The target was a bacterial two-component response regulator: MVKILLVEDNEMNRDMLKRRLFRKGYEVFIAVDGAEGVELAHSKMPDLILMDMSLPVMDGWEATRQIKADPKTKAIPVIALTAHAMAGDREKCLAAGCNDYDTKPVEFSRLLDKIEVCLKKATAP

The starting binder was a nanobody: QVQLQESGGGLVQAGGSLRLSCAASERTLSSYSMGWFRQGPGKEREFAAAIYKITGITYYADSVKGRFTISRDNDKNTVYLQMNSLKPDDTAVYYCAARKDPGSVSYLSPEAYDYWGQGTQVTVSS

Modelled complex:
Amino acid sequence: MVKILLVEDNEMNRDMLKRRLFRKGYEVFIAVDGAEGVELAHSKMPDLILMDMSLPVMDGWEATRQIKADPKTKAIPVIALTAHAMAGDREKCLAAGCNDYDTKPVEFSRLLDKIEVCLKKATAP
Amino acid sequence: QVQLQESGGGLVQAGGSLRLSCAASERTLSSYSMGWFRQGPGKEREFAAAIYKITGITYYADSVKGRFTISRDNDKNTVYLQMNSLKPDDTAVYYCAARKDPGSVSYLSPEAYDYWGQGTQVTVSS
């Protein structure tokens, strides 16, 4: 079972994405702030992380940097979820080490395609 | 089950320092993320500091950031709160708390913690 860590502080967004991913056969773990996201990346070792970048306690950019700096977790693909109109989001994604990004509000079919691409790259010989 | 016991509280003048210790009854403290909370006179229990069990990431309330440091020594089965530059507003009963498993409840909330110590009084005189 493919394990996805969803790091999102908004309850409605969290519940909606979890439900949809579960229907596609994914096991979903939830973190509600960036520091918990880093903690669960280590303890659950998910196959992919969906990281909302606007998080309390520790934002998603810093959480991603910490995940990518640690040899134990750096191989886990991270897809950033960012605000649609944010200038410089591509540069922030690259600097933090994100594997891809997508914009909010989330369009699920597009997100699912990006998830599949990232999962294939993570397991490619 | 873990039992927690705080020590190191007392009376200190403003600007001074104290180090609180929280000892666990079992050598399993490494299985817990730890927090310190405090309750001042007539106030609700509020978050002060936390340390995650696996990553060691620390987080502090804005009111103590830069002055307080949480740390852990798994060999001694103890968590510490180093409190520097103490102010009269830091006067409170300080509680150590342990959380075994992450959930949907934030480490900032007392509801996230499964086990609590009895508390130690810190009094900061002006």

The site centred on a target helix bearing the acidic E36 and E39 among the hydrophobic A35, V38 and L40, with V57 and M58 in a nearby loop. The binder's CDR2 covered much of this surface, while in CDR3, R99 formed a salt bridge with target E36. Numbering is sequential along each chain and follows no antibody scheme. All structures and effects on binding were computed, not measured. Each mutant of the binder was built on and compared with the best design so far, called the reference.

The first mutant combined Y52E, Y59M and S104R. Y52 had rested against target A35, E36 and E39, and Y59 against V57, while S104 grazed V32. Modelled in complex with the target, this variant was seemingly a weaker binder. It had no reliable pose, though a glutamate beside two target glutamates might have been repelled.

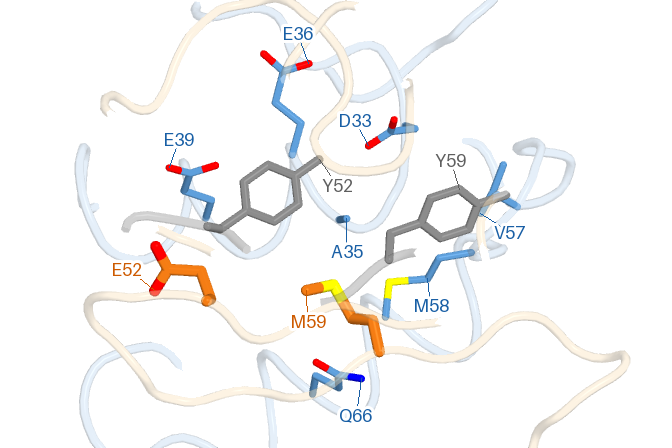
Y52E and Y59M near target E36, E39 and V57, with old side chains gray, new ones orange and target residues blue. Throughout, dashed lines are the polar contacts of just the one model drawn; the text counts only contacts that most of the models share.

Next came K53V, I57Y and Y59K. K53 had brushed target E39, I57 had nestled against A35, V38 and M58, and Y59 had met V57. The mutant was predicted to bind worse than the reference. Its placement was uncertain; added bulk and charge may have suited this hydrophobic patch poorly.

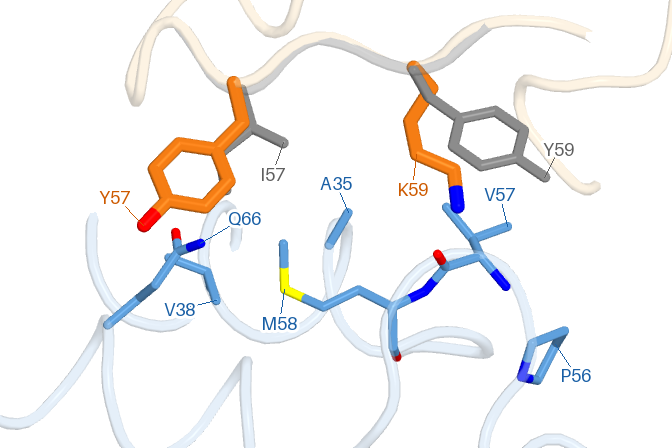
I57Y and Y59K, overlaid on the reference pose, near target A35, V38, V57 and M58.

I54T changed a residue that lay against target E39, H42 and S43 and made a backbone hydrogen bond to E39. It would seem that this left predicted affinity about where it was. Threonine added a hydrogen bond to E39, but binder I57 lost target M58, perhaps an even trade. The reference kept I54.

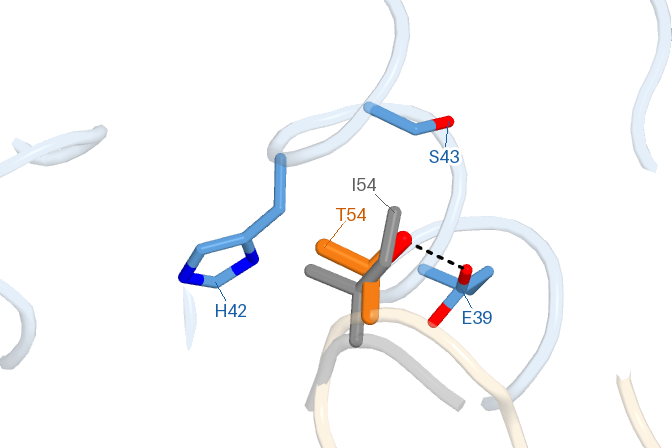
I54T beside target E39, H42 and S43.

Y52R, I57L and S106Y altered two residues seated on the target helix and a serine that skimmed target D33. In the model, the mutant appeared to be a weaker binder. It could not be placed with confidence, so no contacts explained the decline.

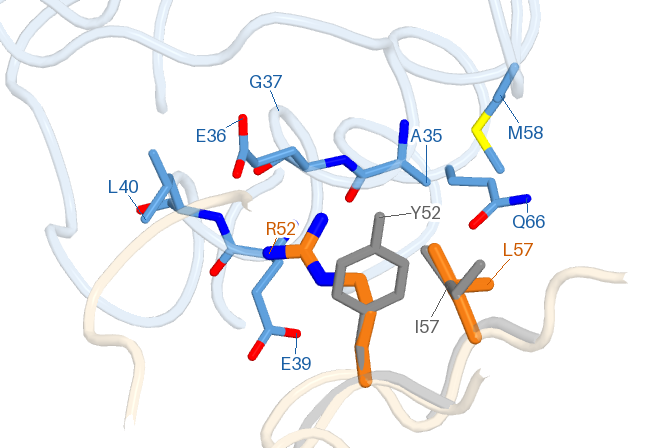
Y52R and I57L, overlaid on the reference pose, near target A35, E36, E39 and M58.

K53A, I54F and V105I followed. I54 had leaned on target E39, H42 and S43, whereas K53 and V105 only just reached E39 and E36, respectively. This variant was computed to be a worse binder than the reference. Its pose was unresolved, leaving the cause open.

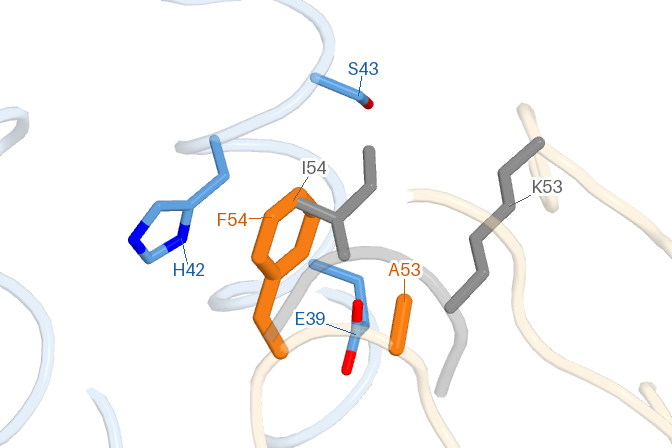
I54F and K53A near target E39, H42 and S43.

Y59D, P102V and S106H replaced residues that touched target V57, L40 and, faintly, D33. Together they seemed to lower predicted affinity. No dependable pose emerged, although placing aspartate against a hydrophobic valine was a plausible cost.

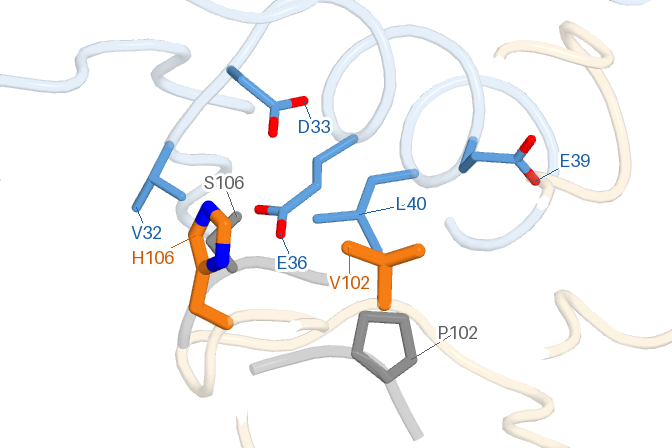
P102V and S106H near target D33, E36 and L40.

T55N came with S104M and S106N. T55 had sat against target V38 and H42 and hydrogen-bonded to E39 through both backbone and side chain; the serines had little contact. The modelled mutant was apparently a weaker binder. Its geometry was uncertain, but asparagine may have failed to reproduce threonine's hold on E39.

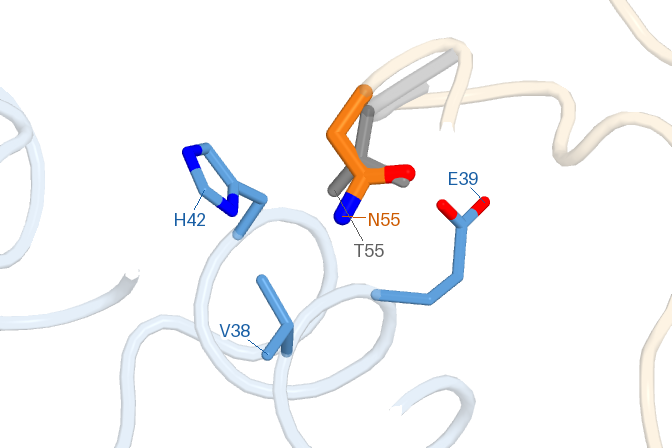
T55N, overlaid on the reference pose, with target V38, E39 and H42.

K53N, Y59L and Y107H were also made on the starting design. K53 and Y107 had scarcely reached target E39 and E36, respectively, while Y59 lay on V57. This mutant was predicted to be a far better binder and became the reference. N53 made a backbone hydrogen bond to target E39, and L59 met A35 and V57. H107 made a backbone hydrogen bond to target E36 and touched V57, and the unchanged binder Y52 gained a hydrogen bond to E36. Fuller bonding to both glutamates probably helped, though no single mutation could be credited.

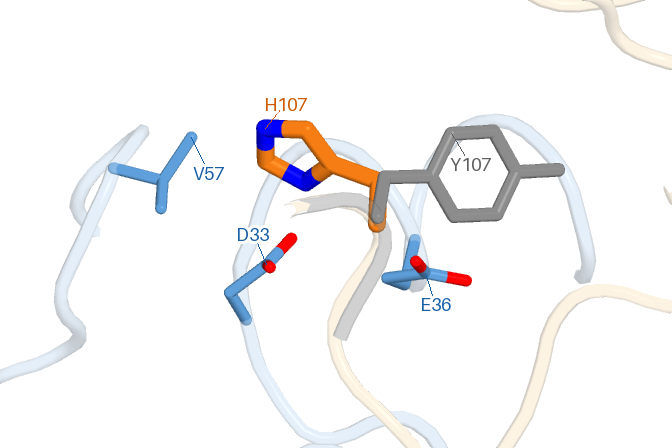
Y107H beside target D33, E36 and V57.

P102V was then made alone, replacing a proline that rested on target L40. It would seem that this raised predicted affinity, and it was carried forward. Valine reached target E39 as well as L40, and binder G103 gained a backbone-to-backbone hydrogen bond with target V32. Removing the proline ring may have let CDR3 settle closer. The same mutation had appeared in a losing mutant, where its companions or the earlier background could have masked a benefit.

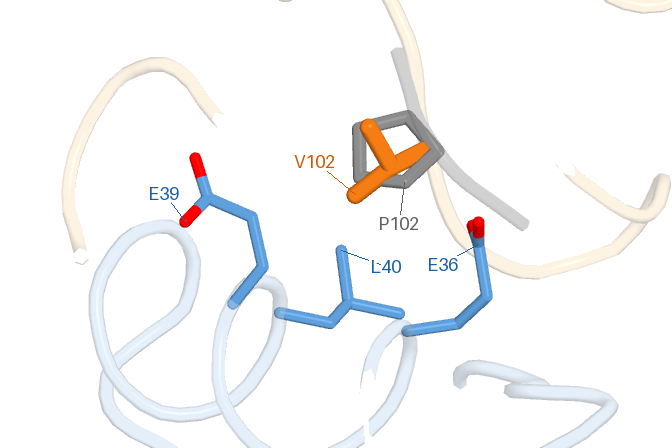
P102V beside target E36, E39 and L40.

The next mutant carried Y32F, L59Y and S104L. Binder Y32, in CDR1, had no consistent contact; L59 touched target A35 and V57; and S104 by now lay against target I30, hydrogen-bonded backbone to backbone. As modelled, it seemed no different as a binder, so the reference stood. F32 made no steady contact, Y59 met target A35 and M58, and L104 touched I30 without the hydrogen bond. Binder V102 gained target E36, but I57 lost target V38 and M58, and H107 lost target V57. Gains and losses may have cancelled.

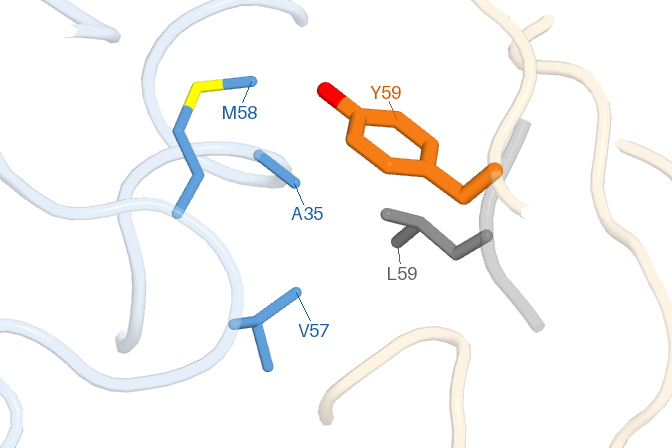
L59Y beside target A35, V57 and M58.

Y52H, T55I and S104Y replaced residues hydrogen-bonded to target E36, E39 and I30, respectively. The variant was predicted to bind far worse than the reference. It had no trustworthy pose, but removing the hydroxyls facing both glutamates was a likely contributor.

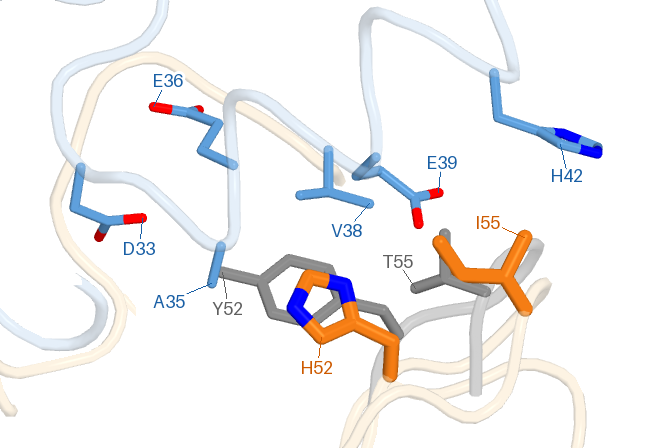
T55I and Y52H near target E36, V38, E39 and H42.

I57M was tried with L59Y and S104L. I57 had touched target V38 and M58, L59 had touched A35 and V57, and S104 had bonded to I30. These mutations appeared to raise predicted affinity, and all were kept. M57 reached target Q66, Y59 met A35 and M58, and L104 lay on I30. Again binder V102 gained target E36 and H107 lost target V57. Because L59Y and S104L had been neutral alongside Y32F, the long, flexible methionine probably made the difference, assuming Y32F had carried no hidden cost.

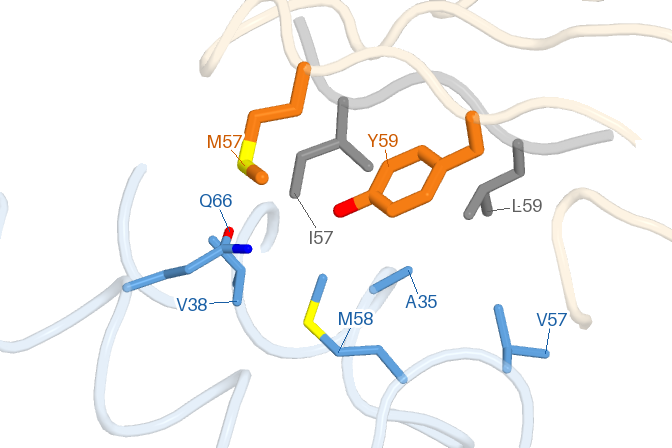
I57M and L59Y near target A35, M58 and Q66.

I54T was then joined by two reversions, M57I and V102P. I54 had contacted target E39, H42 and S43, M57 had contacted Q66, and V102 had spanned E36, E39 and L40. In the modelled complex, this mutant was seemingly a weaker binder. T54 again added a hydrogen bond to target E39, but binder N53 lost its own. I57 only grazed target V38 and Q66, and P102 missed E36. Since I54T alone had been neutral earlier, the reversions were the likelier cause.

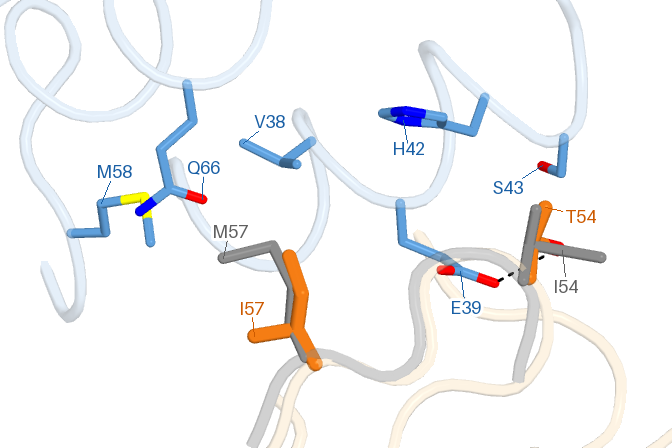
I54T and M57I near target V38, E39, H42 and Q66.

Y52F, I54M and S106N changed the residues hydrogen-bonded to target E36, E39 and D33, respectively. The mutant was expected to bind worse than the reference. F52 kept the ring's packing and M54 kept the isoleucine's contacts, but the hydrogen bonds from positions 52 and 106 disappeared, and binder V102 lost target E36. This suggested that one or both hydroxyls mattered.

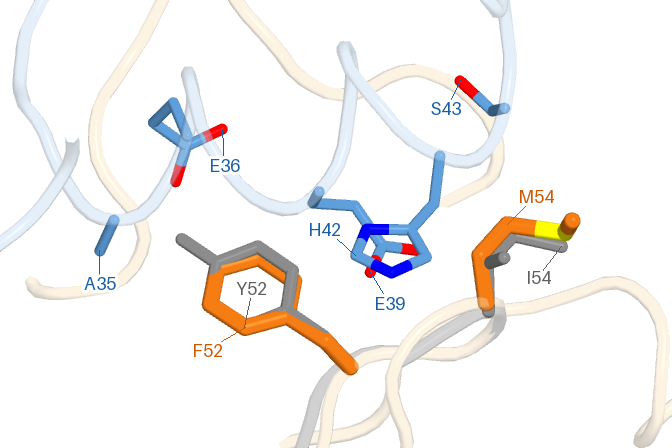
I54M and Y52F near target A35, E36, E39 and H42.

T55R, L104Y and S106R replaced the threonine holding target E39, the leucine on target I30 and the serine bonded to target D33. It would seem that they left predicted affinity far lower. No reliable pose was found. Although arginine complements acidic residues in charge, it may have been too large where small hydroxyl side chains had fitted.

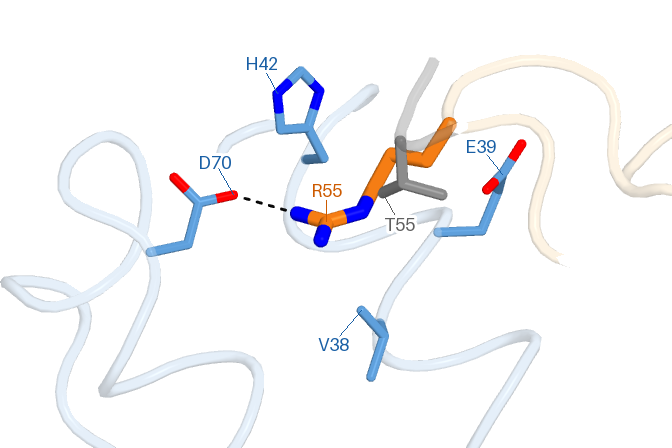
T55R near target V38, E39 and H42.

The best design carried K53N, I57M, P102V, S104L and Y107H, with position 59 back at tyrosine. It had a confidently modelled interface and was predicted to bind far better than the start: QVQLQESGGGLVQAGGSLRLSCAASERTLSSYSMGWFRQGPGKEREFAAAIYNITGMTYYADSVKGRFTISRDNDKNTVYLQMNSLKPDDTAVYYCAARKDVGLVSHLSPEAYDYWGQGTQVTVSS

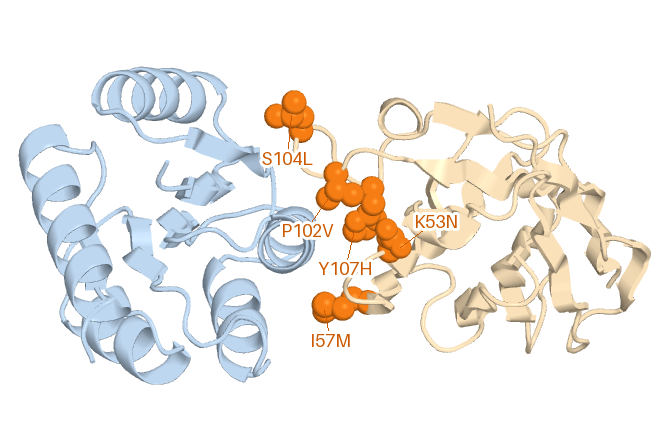
The final complex, with the target pale blue, the binder pale orange and side chains that differ from the start as orange spheres.

Overall, the predictions favored a binder that surrounded target E36 and E39 with hydrogen bonds. Binder N53, I54 and T55 held E39 through backbone bonds and the threonine hydroxyl, while E36 took the Y52 hydroxyl, the R99 salt bridge and backbone bonds from G103 and H107. A small serine at binder position 106 suited target D33. Around this polar core, they favored hydrophobic packing: methionine at 57 against target Q66, tyrosine or leucine at 59 against A35, valine over proline at 102 against L40, and leucines at 104 and 108 against I30 and V57. They disfavored replacing binder Y52, T55 or S106, putting a charge at 59, or putting tyrosine at 104, although each of these cautions came from mutants with several simultaneous changes.